Side-chain replacements in a minibinder for a YidB family protein

The target is a YidB family protein from Pseudomonadota.

Target sequence: MGLFDGLAGQMIGKILEQQGGTVGRLFAVAQDLVQQNGGLAGLLKKFQEAGFDEQVTSWLGDGENLPITQEQVLATIGQGPIADLAEKFGLSSEEISSGLAQWLPEAVNHLSENGKLID

Starting binder sequence: SKEERSRIIIKLLKKLYKLVRRLRRKKGGDPEVVNIIEKAVSSLAKAFIETEKKDDEESEKKRKEIMKILKEVLFLIIFVLAND

Computed backbone of the complex, before any changes:
């Protein structure tokens, strides 16, 4: 238990040190956003409610992932919350919405199985 | 169930090994970072195998922790690859 906690922390720290700047900040944004929404499942529910059910279903499945644009991410999360994250983590709103748009489909796909998130 | 969690852990390990290969082939990356990730994934695999020797509450707790760490590692690697 303690050994695994230390290993994960060292690994994450080393990777963020090497990537630096924008990537590390985007990772922190993604973690914060996921946590704010009650996990990845809650975040996906927001996209479904915003009208992107086809995209979410594709990410959970075994076929090709349908893309989502930075504008669609902004519309789903909201300009206010995106601006708050931008200020908190020292990024622009465009960097956040674009980064999330690139990350989210692949992350959901890898963290899902048989049409649902790995619990 | 123990069987379901073990199956998911094995699937996550397979995904991570594939992603580590992609990360190693990425130009401009730091081989030391990739080596650290690969060692961590291998250590988690060995720890998982050890938990499979017993079917008690302590072993199940360790499997839950291994699964959590594997998901966190996967999350990070996808972020690194997505910003390629």
């Amino acid at each position: 238990m303690g050994l695994f906690d230390g290993l994960a922390g060292q690994m994450i720290g080393k990777i963020l040190e090497q990537q630096g700047g924008t990537v590390g900040r985007l990772f922190a944004v993604a973690q914060d956003l996921v946590q704010q929404n009650g996990g990845l499942a809650g975040l996906l529910k927001k996209f479904q409610e915003a009208g992107f059910d086809e995209q979410v279903t594709s990410w959970l499945g075994d076929g090709e992932n349908l893309p989502i644009t930075q504008e669609q991410v902004l519309a789903t999360i909201g300009q206010g919350p995106i601006a708050d994250l931008a200020e908190k983590f020292g990024l622009s709103s465009e960097e956040i919405s674009s980064g999330l748009a690139q990350w989210l489909p692949e992350a959901v796909n890898h963290l899902s199985e048989n049409g649902k998130l790995i619990d | 169930s123990k069987e379901e969690r073990s199956r998911i852990i094995i699937k996550l390990l397979k995904k991570l090994y594939k992603l580590v290969r992609r990360l190693r082939r990425k130009k401009g990356g730091d081989p030391e970072v990739v080596n650290i990730i690969e060692k961590a994934v291998s250590s988690l695999a060995k720890a998982f195998i050890e938990t499979e020797k017993k079917d008690d509450e302590e072993s199940e707790k360790k499997r839950k922790e291994i699964m959590k760490i594997l998901k966190e590692v996967l999350f990070l690697i996808i972020f690194v690859l997505a910003n390629d």

All structures and binding changes described here are computed predictions, not laboratory measurements.

Trial 1 is K71F, in binder helix 3. The lysine rests against target L111 and hydrogen-bonds to the backbone of target I118 and D119. Predicted binding is reduced, so the starting design remains the baseline. The variant has no reliably modelled position on the target, but a likely cause is that a phenyl ring cannot make those hydrogen bonds.

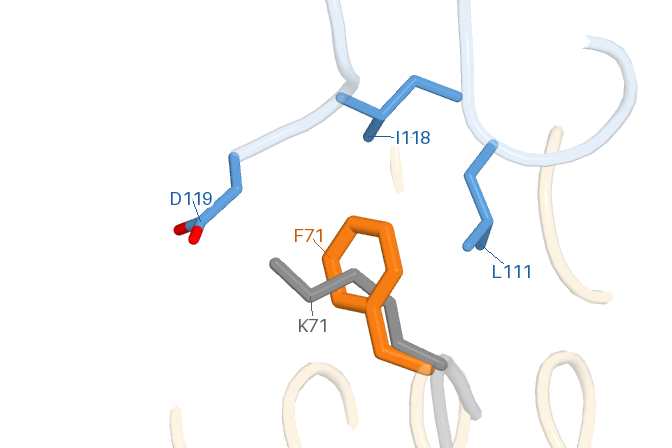
K71F near target L111, I118 and D119, with the old side chain gray, the new one orange and target residues blue. Here and below, any dashes link polar atoms that lie close in one sampled model; a bond that most other predictions lack is treated as absent in the text.

Trial 2, A47M, enlarges a helix 2 alanine that touches target F4. Predicted binding is essentially unchanged, and alanine stays. The methionine meets target L3 instead, perhaps trading one hydrophobic contact for another.

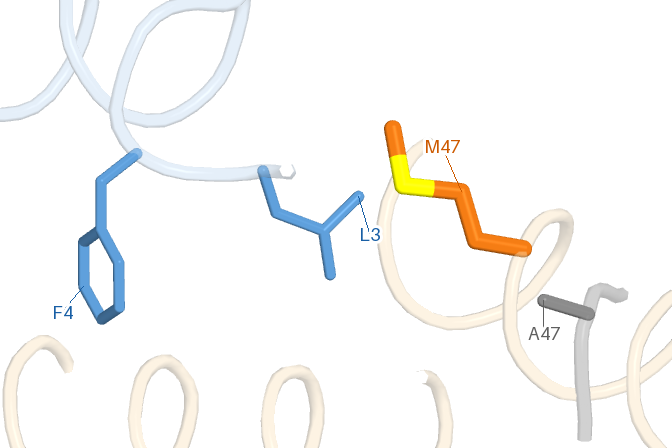
A47M beside target L3 and F4.

Trial 3 is M67L+L74E, both in helix 3. The methionine grazes target I118 and D119, while the leucine lies against target H110 and L111. The variant is predicted to bind more weakly and is dropped. Its placement is uncertain. Burying a charge where leucine sat could be costly, though the two effects are not separated.

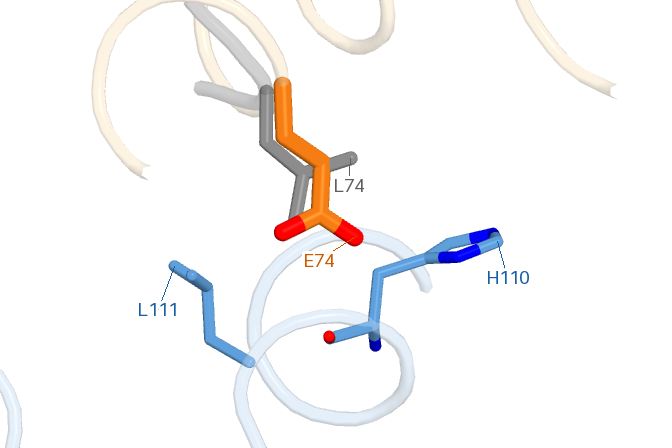
L74E, with the variant overlaid on the earlier design's pose, near target H110 and L111.

Trial 4 makes F79L+V80I near the end of helix 3. The phenylalanine contacts target L26, F27, A30 and W103, and the valine contacts target Q19. Predicted binding improves, making this the baseline. The leucine keeps the ring's partners except A30, and the isoleucine only brushes target I15, Q19 and V23. Binder K71 loses its hydrogen bond to target D119. A smaller residue at 79 may seat the helix better, but neither replacement can be credited alone.

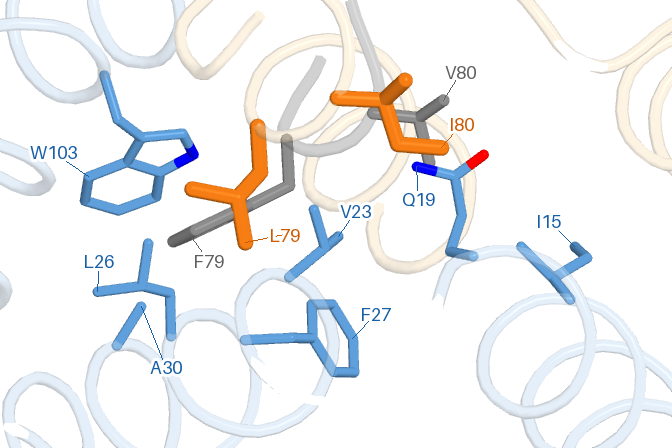
F79L+V80I among target Q19, V23, L26, F27 and W103.

Trial 5 is R22L+I78Y. The helix 1 arginine forms a salt bridge with target E106, and the helix 3 isoleucine sits among target W103, E106, A107 and H110. Predicted binding falls sharply, and the baseline stands. No dependable complex emerges. Removing the charge pair, crowding the site with tyrosine, or both could be responsible.

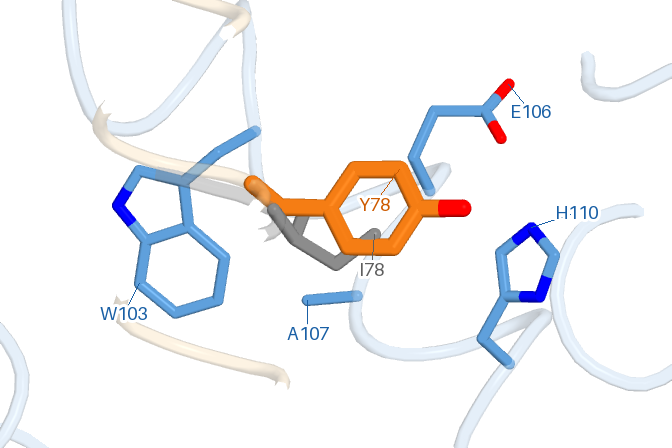
I78Y among target W103, E106, A107 and H110.

Trial 6, V33S, replaces a helix 2 valine touching target I15, Q18 and Q19. The variant is predicted to bind about as tightly and is not kept. Serine touches target Q18 and hydrogen-bonds to Q19, which may offset the lost hydrophobic contact.

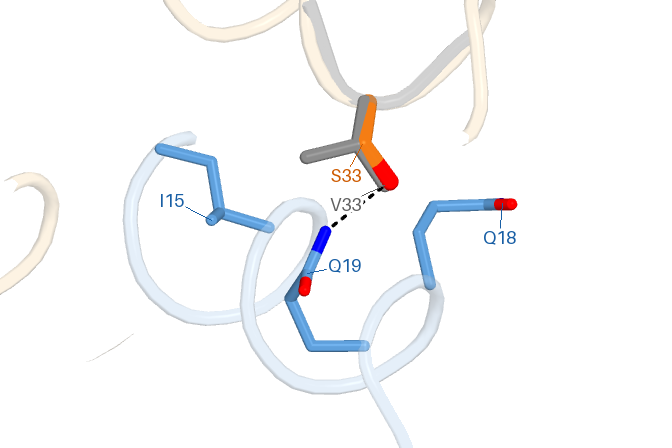
V33S near target I15, Q18 and Q19.

Trial 7 combines K15Y+I36D. The helix 1 lysine leans on target H110, and the helix 2 isoleucine on target K14. Predicted binding hardly moves, so neither is adopted. Tyrosine still touches target H110, and aspartate hydrogen-bonds to target Q18 as binder E32 lets go of it. These exchanges may cancel.

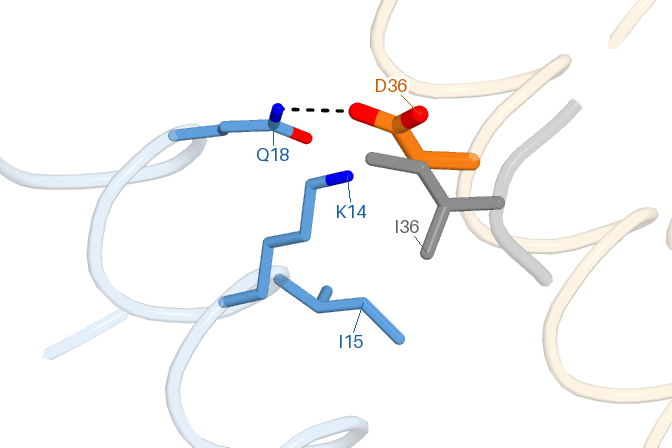
I36D near target K14, I15 and Q18.

Trial 8, K15R, changes the same lysine beside target H110. This design is predicted to bind more tightly and becomes the baseline. Arginine keeps the contact and adds hydrogen bonds to the backbone of target H110 and S112. Its guanidinium group probably reaches carbonyls that lysine and tyrosine do not engage.

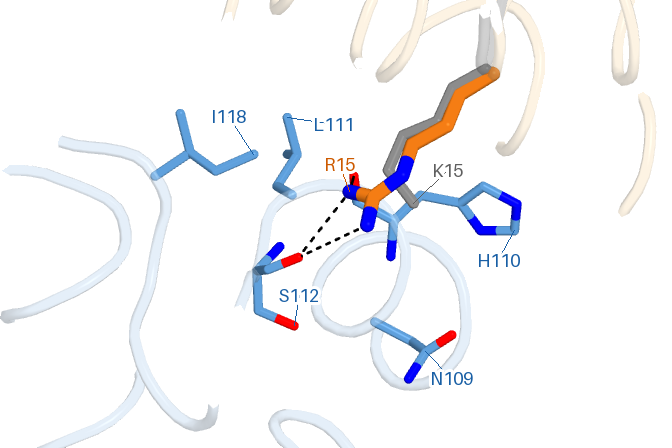
K15R beside target N109, H110, L111 and S112.

Trial 9 is F75M, in helix 3. The ring touches target F27, A30, Q31 and W103, and the residue's backbone hydrogen-bonds to that tryptophan. Predicted binding improves greatly, and the replacement joins the baseline. Methionine preserves the hydrogen bond and settles against target W103 and L111, giving up the other partners. A flexible, unbranched chain may fit this space better than a rigid ring.

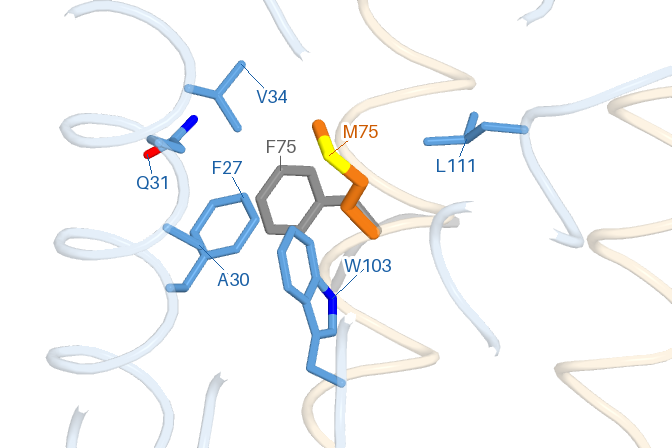
F75M among target F27, A30, Q31, W103 and L111.

Trial 10 makes S43M+N83L. The helix 2 serine has no lasting target contact, while the asparagine, in the binder's tail, touches target L26. With predicted binding about the same, the baseline stays. Methionine reaches target L7, and leucine meets target V23 and L26. Extra hydrophobic contact at these sites seems to add little.

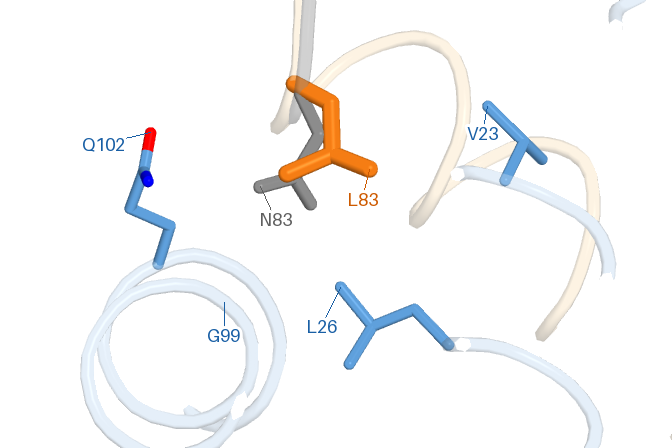
N83L near target V23, L26, G99 and Q102.

Trial 11, K39Q+S43M, changes helix 2 residues that both lack a consistent target partner. Predicted binding is unchanged, and the pair is set aside. Glutamine stays free, while methionine touches target L7 and M11, apparently without benefit.

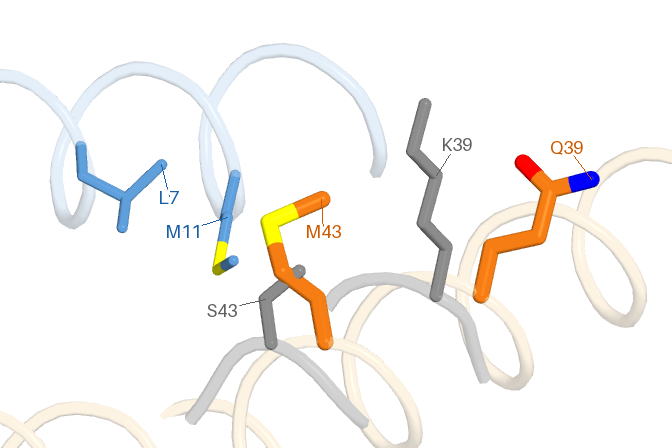
K39Q+S43M with target L7 and M11.

Trial 12 is M67S, shortening the methionine that grazes target I118 and D119. Predicted binding holds level, and methionine is retained. Serine makes no persistent contact. Binder K71 regains its hydrogen bond to target D119 but stops packing against I118. The methionine's light touch probably contributes little.

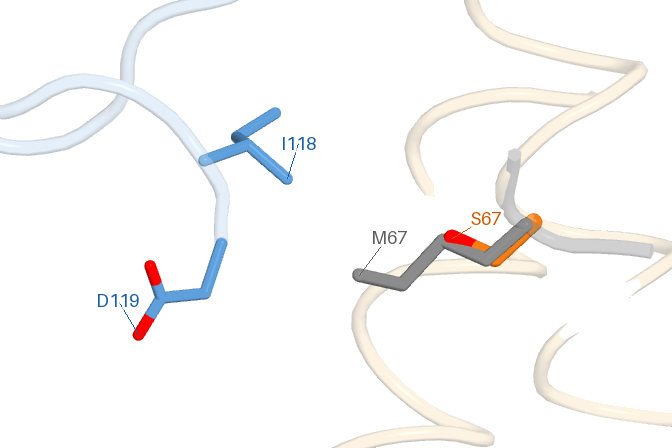
M67S near target I118 and D119.

Trial 13, M75I, replaces the methionine lying against target W103 and L111. The variant is predicted to bind much more weakly and is discarded. Isoleucine touches both residues and target F27, but the backbone hydrogen bond to the tryptophan is gone. Branching close to the backbone may disturb the fit, so hydrophobicity alone seems insufficient here.

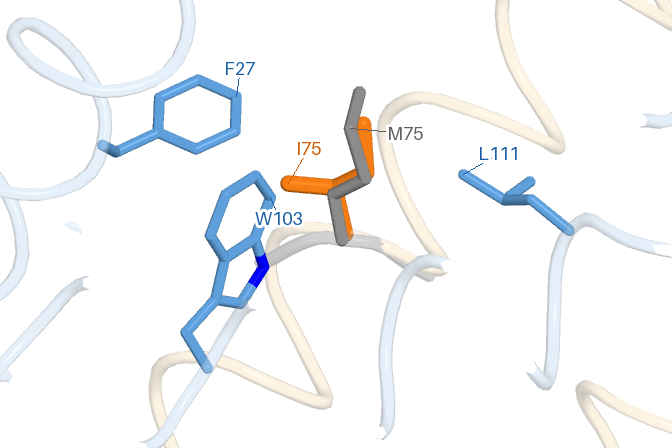
M75I among target F27, W103 and L111.

Trial 14 is E50A, at a helix 2 glutamate with no regular target contact. There is no clear change in predicted binding, and glutamate stays. Alanine finds no partner either, consistent with a position outside the interface.

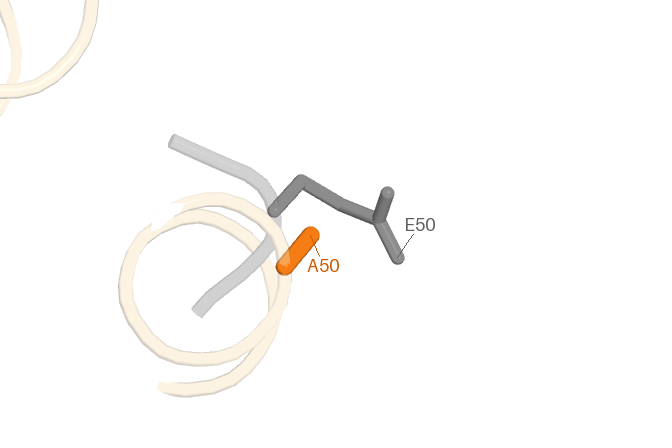
E50A, with no target residue close enough to draw.

Trial 15, K68R, alters a helix 3 lysine that lacks a stable target contact. Predicted binding is much the same, leaving the baseline in place. Arginine merely skims target A8, probably because it finds no suitable hydrogen-bond partner here.

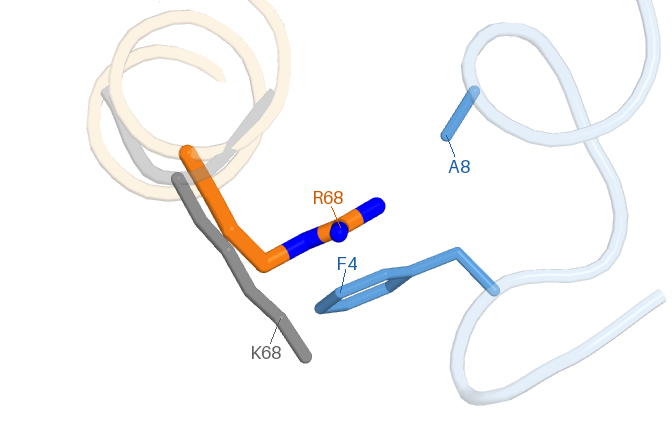
K68R near target F4 and A8.

Trial 16 is L19Y+I80Y. The helix 1 leucine contacts target H110, and the helix 3 isoleucine contacts target Q19. Predicted binding is greatly reduced, so both are rejected. Binder Y19 touches and hydrogen-bonds to target E106 and H110, while binder Y80 meets target I15 and Q19. These contacts do not explain the loss. Changes elsewhere, including binder I69 leaving target A8, suggest that one or both rings shift the binder.

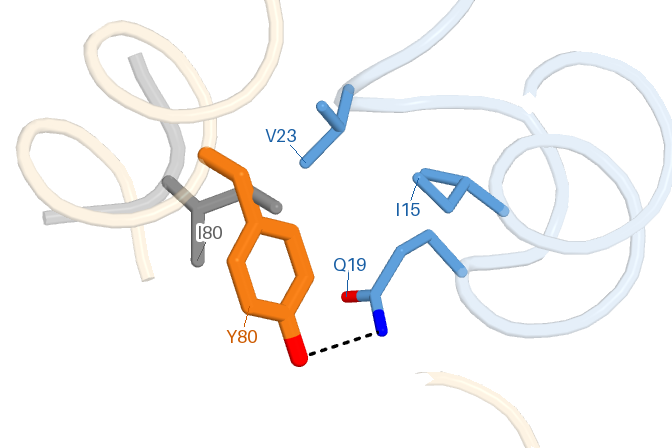
I80Y beside target I15, Q19 and V23.

Trial 17 makes K11I+N83A. The helix 1 lysine forms a salt bridge with target E113, and the asparagine touches target L26. Predicted binding stays about level, and neither is carried forward. Isoleucine still touches target E113, and alanine brushes target V23. Binder positions 7 and 11 lose their salt bridges to that glutamate, but binder R15 gains one, which may compensate.

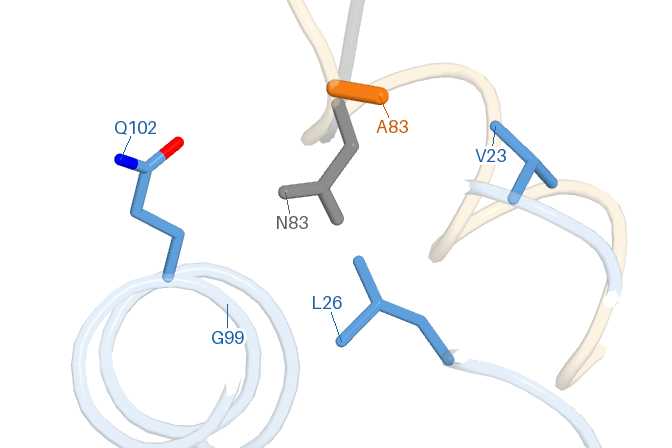
N83A near target V23, L26, G99 and Q102.

Trial 18, L76E, changes a helix 3 leucine resting on target I15 and F27. The variant is predicted to bind more weakly, so leucine stays. Glutamate touches the same residues, but their nonpolar side chains probably cannot repay the cost of stripping water from its charge.

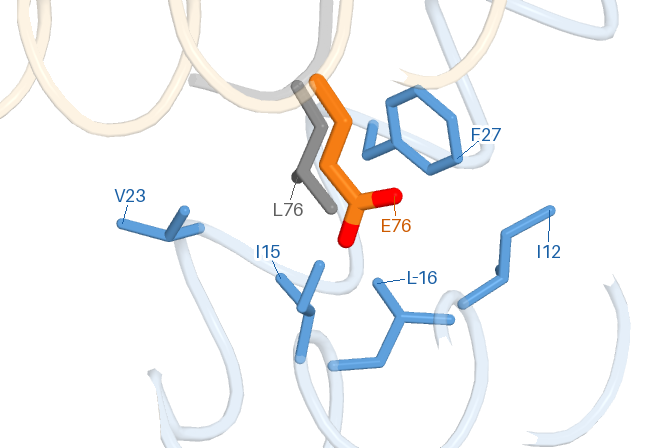
L76E among target I12, I15, L16, V23 and F27.

The best design carries K15R+F75M+F79L+V80I and is predicted to bind much more tightly than the starting design.

Final binder sequence: SKEERSRIIIKLLKRLYKLVRRLRRKKGGDPEVVNIIEKAVSSLAKAFIETEKKDDEESEKKRKEIMKILKEVLMLIILILAND

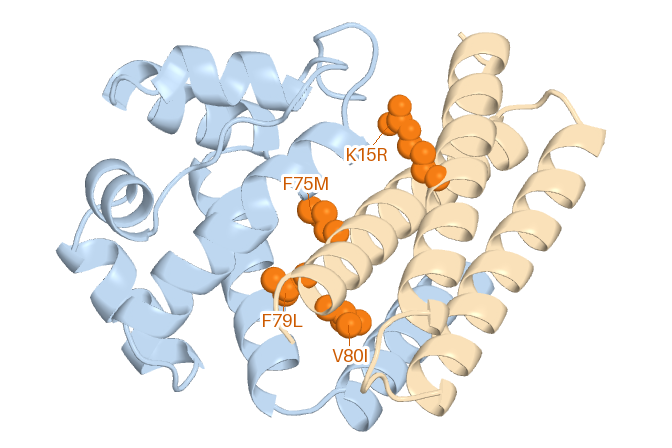
The final complex, with the target pale blue, the binder pale orange and side chains that differ from the start as orange spheres.

Against this target, the predictions favor a well-fitted hydrophobic face on binder helix 3. Binder L74, M75, L76, I78 and L79 cover a surface that includes target I15, L26, F27, W103, H110 and L111. Position 75 shows a strong preference for methionine over phenylalanine or isoleucine, and leucine at 79 with isoleucine at 80 is favored as a pair. Beside this face, the predictions favor long, basic side chains that hydrogen-bond to the target backbone: arginine at binder position 15 and lysine at 71.

The replacements to avoid are glutamate at 76, phenylalanine at 71 and isoleucine at 75, along with M67L+L74E, R22L+I78Y and L19Y+I80Y, whose individual effects remain unresolved. The changes tried on helix 2 and in the tail leave predicted binding about where it was. Overall, the predictions favor side chains whose shape and polarity suit the central site over those that simply add contacts.